Substitutions in a nanobody designed against TatB

The target was preprotein translocase subunit TatB from Hyphomicrobiales.

Target sequence: MIEIDATGLHCPMPVLRLQKALRDLESGARMTLLASDPMAAIDVPHFLSEHAHKLIAQAQSDGPGDMQILRFEIEKG

Starting nanobody, numbered sequentially along the chain: EVQLVESGGRLVRTGGSLRLSCAASGRTESTKGYGWFRQAPGKEREVVAAINLGTGKTWHADFVKGRFTISRDNAKNTVYLQMNSLKPEDTAVYYCAAAERDPDTGLVIHYWGQGTQVTVSS

Predicted structure:
């Protein structure tokens, strides 16, 4: 299972990194994306729904300097 | 090309309730993602809740789960945040944001409202 760390990147970069990583996976494989841009909470589910990928889980935690870290668990469709 | 106007922020007591509104106008047909964000003094802006209008799915941050609910009015291009059981730590400026994504190029355009102040007193 791979994890892509896109924290510190601004939109659209987290989704572009996600898109690149998904091209390398087989259907049904799972991966994790981390992002710190709060807009990822809108952009990532939107991207997944347009491409028939599954969002398995979406969570947040606190990162350095009160930064919100968003975690997305994704299954390639 | 999309304008967002928040309203509903005011002073309330701990334990009180508010409903925030985000009215979207302009060319809204390609704007599918909406969210509520907040920024308290001295803190980074954080996402509170999000909705995808294409799927109808919602998400809420754990620190508001069970207390806040994002929803929409299909007829009015309006997204709401119902805020219950308010606490002093919910004091912040609340922003509505929307996203338009071009599926061919991957470009994303974001639209932000001006913000509405919510203050929760002891």
């Amino acid at each position: 299972m791979i994890e892509i760390d896109a924290t510190g990147l601004h939109c659209p970069m987290p989704v572009l990194r996600l898109q690149k990583a998904l091209r390398d996976l087989e259907s049904g494989a799972r991966m994790t994306l981390l992002a710190s841009d709060p807009m990822a909470a809108i952009d990532v589910p939107h991207f997944l729904s347009e491409h028939a990928h599954k969002l398995i889980a979406q969570a947040q935690s606190d990162g350095p300097g009160d930064m919100q870290i968003l975690r997305f668990e994704i299954e390639k469709g | 090309e999309v304008q967002l106007v928040e309203s509903g922020g005011r002073l309330v007591r701990t334990g009180g309730s508010l409903r925030l509104s985000c009215a979207a106008s302009g060319r809204t047909e390609s704007t599918k993602g909406y969210g509520w964000f907040r920024q308290a003094p001295g803190k980074e802006r954080e996402v509170v809740a999000a909705i995808n209008l294409g799927t109808g799915k919602t998400w809420h941050a754990d620190f508001v789960k069970g207390r806040f609910t994002i929803s929409r009015d299909n007829a009015k291009n309006t997204v709401y945040l119902q805020m219950n059981s308010l606490k002093p730590e919910d004091t912040a400026v609340y922003y509505c944001a929307a996203a338009e994504r071009d599926p061919d190029t991957g470009l994303v355009i974001h639209y932000w409202g001006q913000g509405t102040q919510v203050t929760v007193s002891s």

All structures and binding outcomes described here were predicted by computation, not measured.

Trial 1. G33F in CDR1 and A50I in CDR2 were together computed to be strongly unfavorable relative to the starting design, which remained the parent sequence. Binder G33 had grazed target I42, and binder A50 had grazed target A41 and I42. The variant could not be placed with confidence, perhaps because the larger side chains had no room against this target helix.

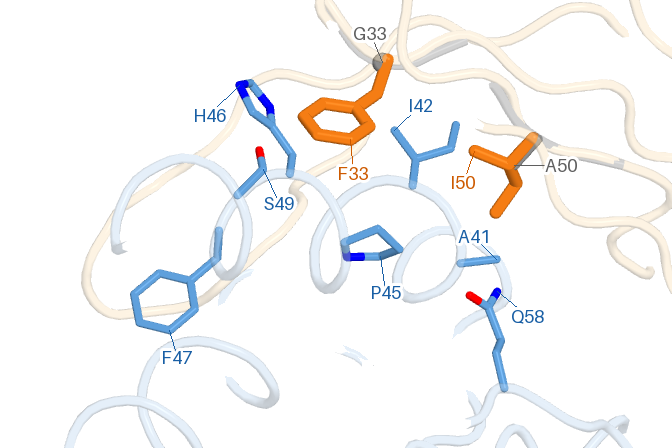
A50I and G33F overlaid on the parent pose near target A41, I42 and P45, with old side chains in gray, new ones in orange and target residues in blue. The close-ups each come from a single predicted structure, whose polar contacts are dashed; the discussion ignores those that don't recur across predictions.

Trial 2. N52S in CDR2 with P103Y in CDR3 was inferior by the score. Binder N52 had lightly touched target P45, H46 and S49, whereas the shorter serine kept no stable contact. Neither proline nor tyrosine at binder position 103 engaged the target steadily. Lost reach toward the helix was a plausible cause, although the tyrosine could also have altered CDR3.

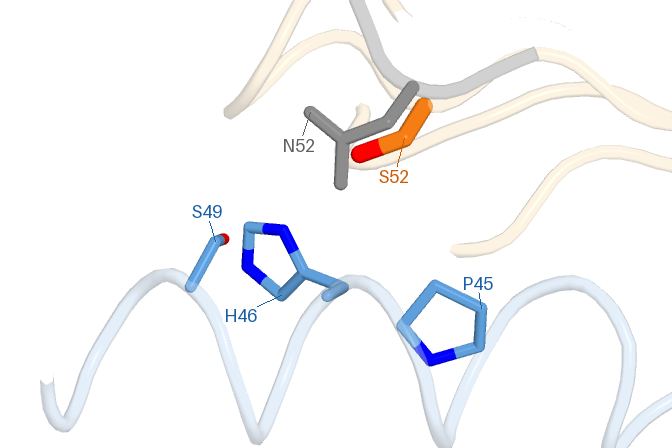
N52S beside target P45, H46 and S49.

Trial 3. Pairing K57R in CDR2 with V108P in CDR3 was computed to be unfavorable. Binder K57 had made no persistent contact, and binder V108 had only brushed target D43. No reliable pose emerged, so the contacts explained little. Proline restricts the backbone and removes an amide hydrogen, which may have disturbed the loop.

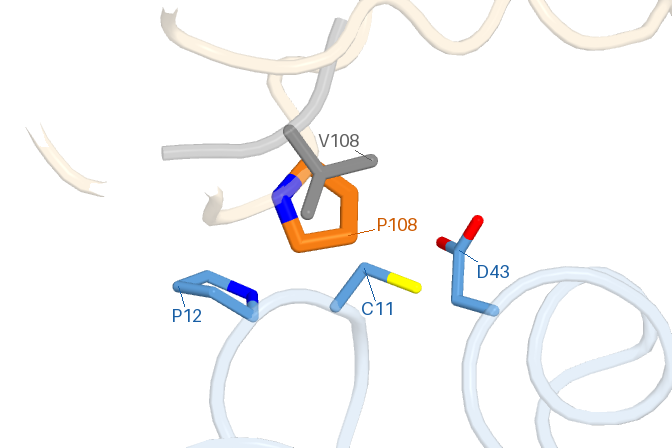
V108P with target C11, P12 and D43.

Trial 4. G35M in CDR1 combined with N52S in CDR2 was far inferior by the score. In the parent sequence, binder G35 had just reached target I42, and binder N52 had skimmed target P45, H46 and S49. The variant had no well-defined binding mode. A methionine where there had been no side chain may have crowded the helix, though its effect could not be separated from that of the serine.

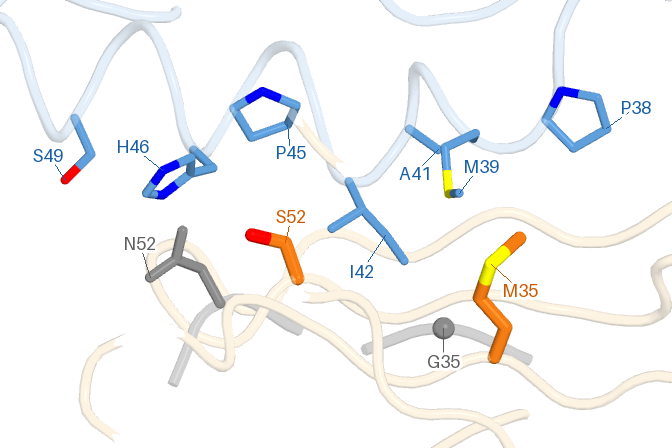
G35M and N52S along target I42, P45, H46 and S49.

Trial 5. The substitutions G35V in CDR1 and W59H in CDR2 were computed to be highly unfavorable. Binder W59 had packed against target A41, Q58 and Q60 and hydrogen-bonded to the Q58 backbone, spanning a helix and a strand. No dependable complex was predicted for the variant. Histidine may have been too small to cover that span, while the branched valine added bulk where glycine had grazed target I42.

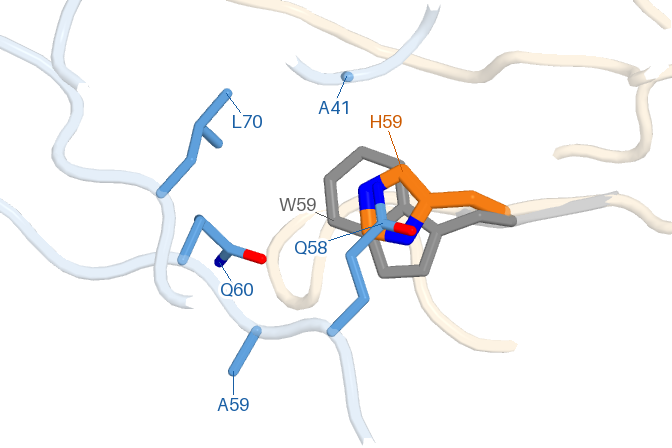
W59H superimposed on the parent pose, with target A41, Q58 and Q60.

Trial 6. G35Y in CDR1 with A50K in CDR2 was much inferior to the parent sequence by the score. Both original residues had lightly touched target I42, with the alanine also reaching target A41, and the variant could not be positioned reliably. An aromatic ring and a long, charged side chain were probably a poor match for this closely approached, nonpolar patch.

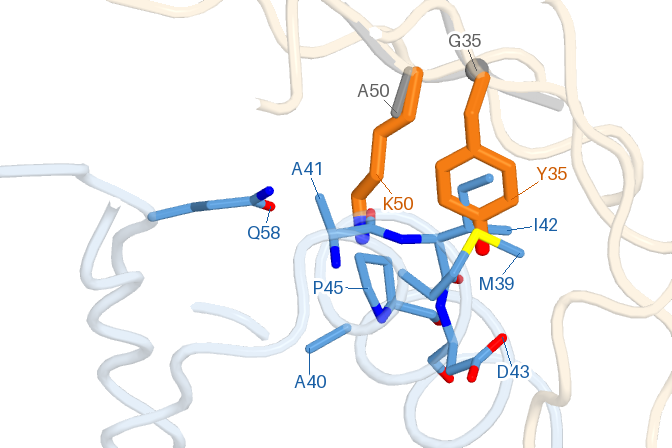
A50K and G35Y laid onto the parent pose near target M39, A41 and I42.

Trial 7. T55Y in CDR2 and A97I at the base of CDR3 were computed to be very unfavorable as a pair. Binder T55 had made glancing contact with target S49, as had binder A97 with target M39 and I42. The variant lacked a trustworthy pose. Isoleucine matched those nonpolar neighbors chemically, so size or shape seemed the likelier difficulty, at either substituted position.

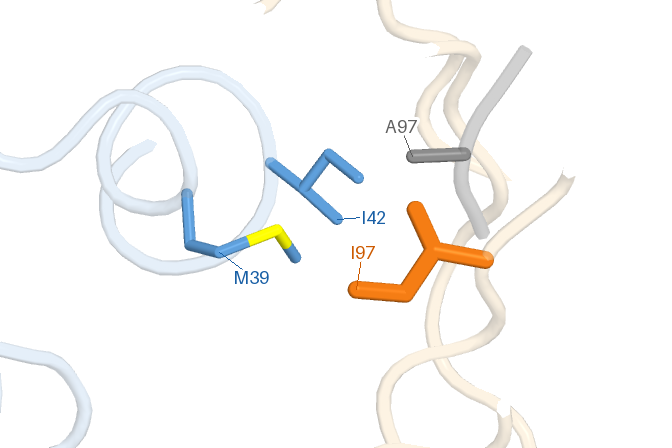
A97I next to target M39 and I42.

Trial 8. The adjacent CDR1 substitutions Y34N and G35D were far inferior by the score. Binder Y34 and G35 had each brushed target I42, and no confident arrangement was found once they were replaced. Burying an aspartate beside an isoleucine would be costly, and removing the tyrosine ring may also have loosened the nanobody's own packing.

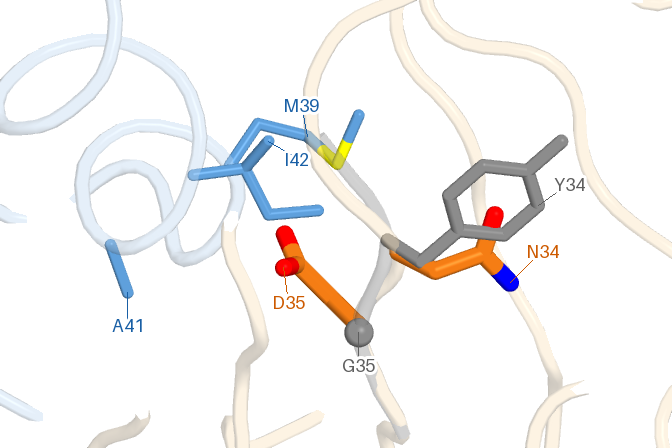
G35D and Y34N overlaid on the parent pose, with target M39, A41 and I42.

Trial 9. T55D in CDR2 with R101G in CDR3 was computed to be favorable, and this variant became the parent sequence. Binder D55 packed against target S49, which threonine had only grazed. Binder G101 gave up the arginine's salt bridge to target E50 and merely brushed target H46. Elsewhere, binder A50 gained packing on target A41, binder N52 a hydrogen bond to the backbone of target P45, and binder P103 packing on target V15. CDR2 appeared to sit more snugly on the helix, with a short polar side chain suiting the target serine, but neither substitution was tested alone.

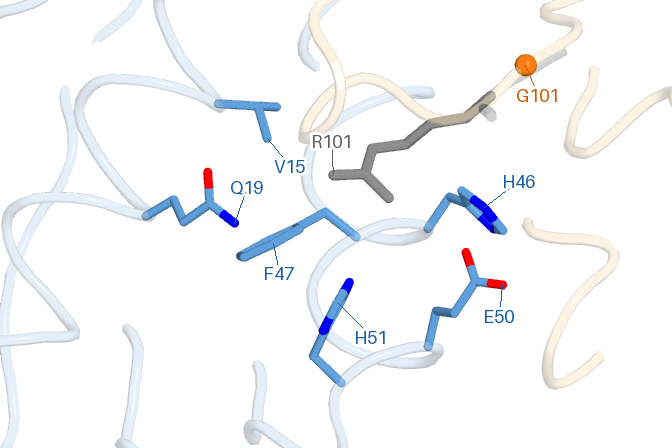
R101G with target V15, H46 and E50.

Trial 10. D55Q in CDR2 with H110R in CDR3 was far inferior to the new parent sequence by the score. Binder D55 had rested on target S49, while binder H110 had packed against target M39 and hydrogen-bonded to target D43. The variant gave no reliable pose. Although arginine can pair with aspartate, it may have been too long for a site where a compact ring supplied both packing and a hydrogen bond. The glutamine may also have unsettled CDR2.

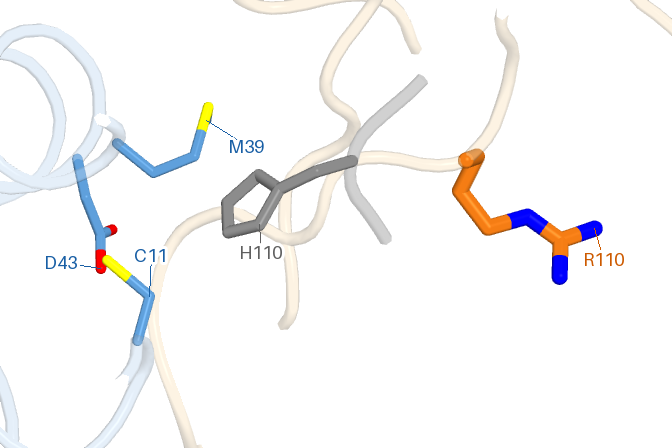
H110R among target C11, M39 and D43.

Trial 11. E100A and G101R, both in CDR3, were superior by the score and were carried forward with D55 in the parent sequence. The restored binder R101 again formed a salt bridge with target E50, while binder position 100 had no steady contact before or after. The gain came despite lost packing of binder P103 on target V15 and D43, and of binder D104 on target F47. Both substitutions made the loop more positive, which plausibly suited a target helix carrying D43 and E50.

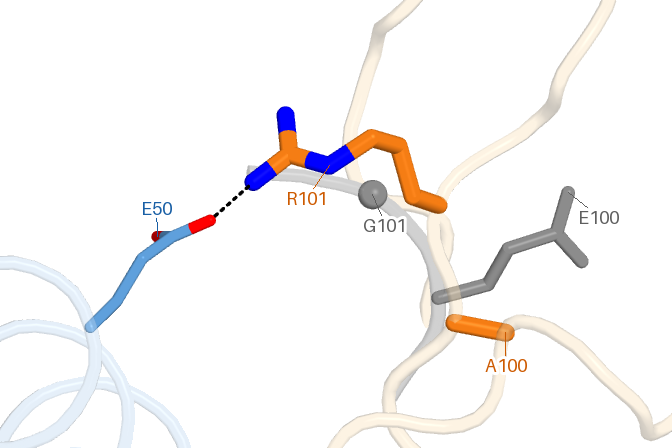
G101R and E100A shown with target E50.

Trial 12. G35F in CDR1 with G54T in CDR2 was computed to be strongly unfavorable. Binder G35 had lain just within reach of target I42, and binder G54 of target H46 and S49. The variant could not be confidently placed. This repeated the pattern seen with methionine, valine, tyrosine and aspartate at binder position 35, suggesting little room for any side chain, although each had come with a second substitution. Here threonine may also have strained the CDR2 turn.

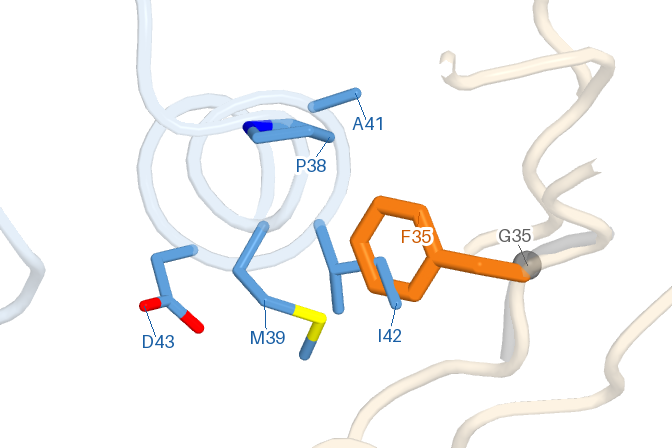
G35F superimposed on the parent pose near target P38, M39 and I42.

Trial 13. Y34I in CDR1 with V108N in CDR3 was much inferior by the score. Binder I34 grazed target I42 as tyrosine had, while binder N108 turned a slight touch on target D43 into packing and hydrogen-bonded to target D43 and H46. Binder V47 and A99 also gained packing on target P38 and I42, respectively. However, binder K32 lost its salt bridge to target E50, and binder E46 and A50 lost their respective packing on target Q68 and A41. The new contacts apparently did not repay those losses or a possible cost to the fold from removing the tyrosine.

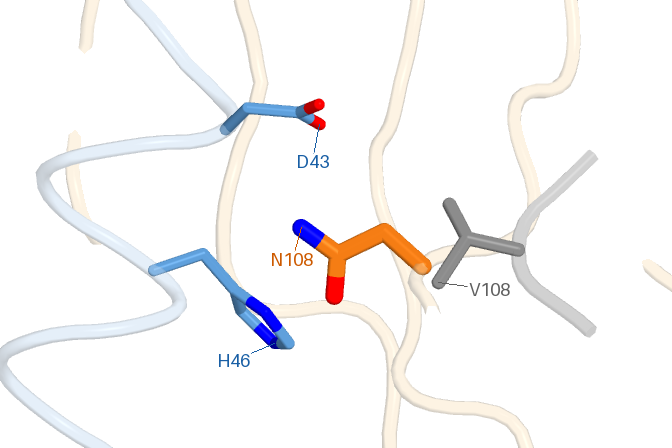
V108N beside target D43 and H46.

Trial 14. N52L in CDR2 and A97W in CDR3 were together computed to be highly unfavorable. Binder N52 had packed against target P45 and H46, with hydrogen bonds to the P45 backbone and to target S49, while binder A97 had skimmed target M39 and I42. No convincing pose remained. A leucine side chain could make neither hydrogen bond, and tryptophan probably overfilled the space around the alanine.

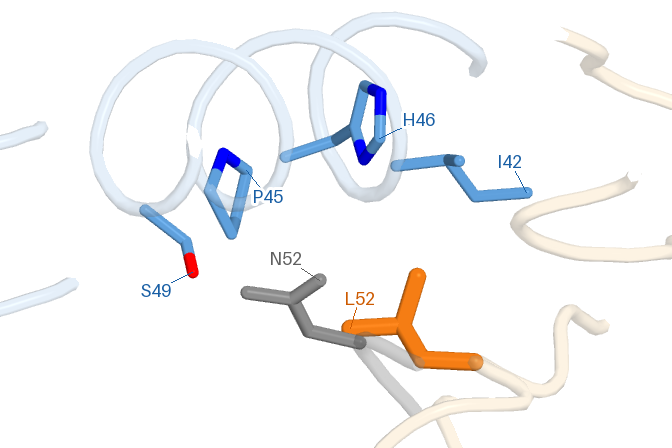
N52L with target P45, H46 and S49.

Trial 15. By the score, K32R in CDR1 with R101Y in CDR3 was far inferior. Binder R32 kept the lysine's packing on target H46 and its salt bridge to target E50, but not its hydrogen bond to H46. Binder Y101 packed against that histidine instead of pairing with target E50. Binder N52 and D55 also lost their packing on target H46 and S49, respectively. Reduced charge pairing and a displaced CDR2 could both have contributed.

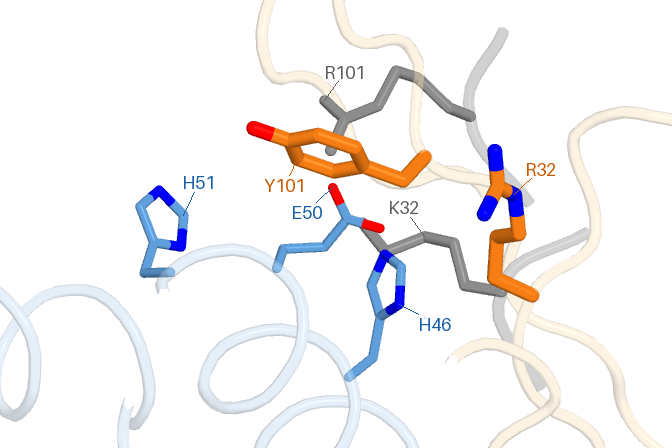
K32R and R101Y near target H46, E50 and H51.

Trial 16. Y34W in CDR1 with A97Y in CDR3 was computed to be very unfavorable. Binder Y34 had lightly touched target I42, and binder A97 both target M39 and I42. The variant had no dependable placement. As with isoleucine and tryptophan at binder position 97, crowding was a reasonable inference, though the enlarged ring at position 34 could have shared the blame.

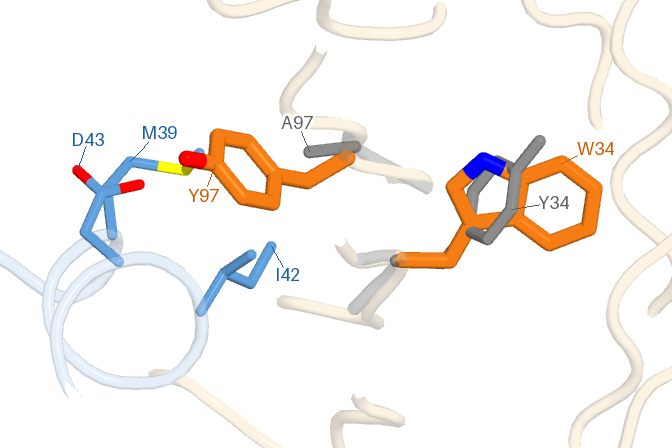
A97Y and Y34W laid onto the parent pose beside target M39, I42 and D43.

Trial 17. K32R in CDR1 with A97V in CDR3 was far inferior by the score. Binder K32 had packed against and hydrogen-bonded to target H46 while pairing with target E50, and binder A97 had brushed target M39 and I42. Although both substitutions were conservative, the complex could not be modelled with confidence. Arginine may have kept the charge without the geometry, and even valine may have been too bulky.

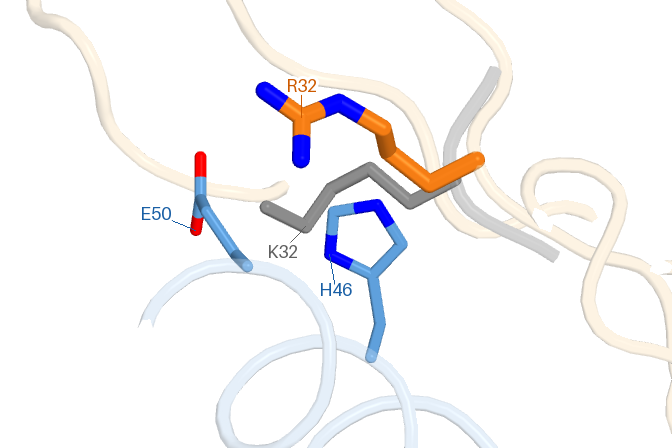
K32R overlaid on the parent pose with target H46 and E50.

The best design of the series came from trial 11. It was far superior to the start by the score, had a confidently predicted interface, and differed only by T55D and E100A, since position 101 had returned to arginine.

Final sequence: EVQLVESGGRLVRTGGSLRLSCAASGRTESTKGYGWFRQAPGKEREVVAAINLGDGKTWHADFVKGRFTISRDNAKNTVYLQMNSLKPEDTAVYYCAAAARDPDTGLVIHYWGQGTQVTVSS

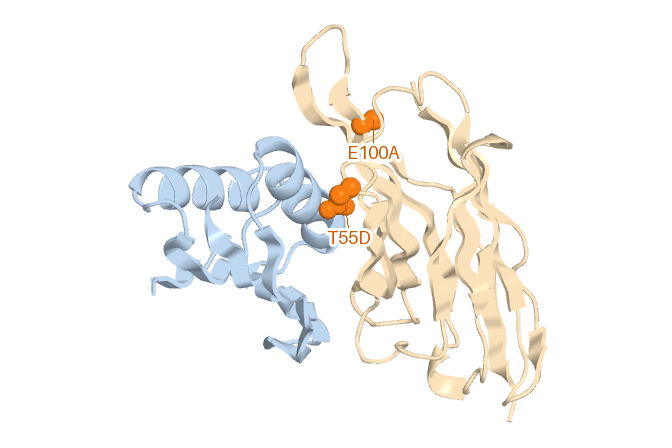
The whole final complex, with the target in pale blue, the binder in pale orange and the side chains from T55D and E100A as orange spheres.

Overall, the predictions favored a binder that covered the target's nonpolar patch with framework side chains. Binder F37 lay on target P38, M39 and I42, binder W112 on target M39, and binder V47 on target A41 and L70. Along the target strands, binder W59 met Q58 and Q60, binder A61, D62 and F63 gathered around Q60, and binder E46 and V47 engaged Q68. Of these binder positions only 59 was varied, so the case for the others rested on the modelled structure.

Against the polar part of the helix, the predictions favored a binder lysine at 32 for target H46 and E50, arginine at 101 for target E50, asparagine at 52 for target P45 and S49, aspartate at 55 against target S49, and histidine at 110 for target M39 and D43, with a neutral alanine at binder position 100. They disfavored variants that added bulk at binder G33, G35, A50 or A97 around target I42, or that replaced binder Y34, G54 or V108. Because substitutions came in pairs, these preferences were inferences, best supported for keeping G35 and A97 small, where a light contact seemed to signal a close fit with little space left to fill.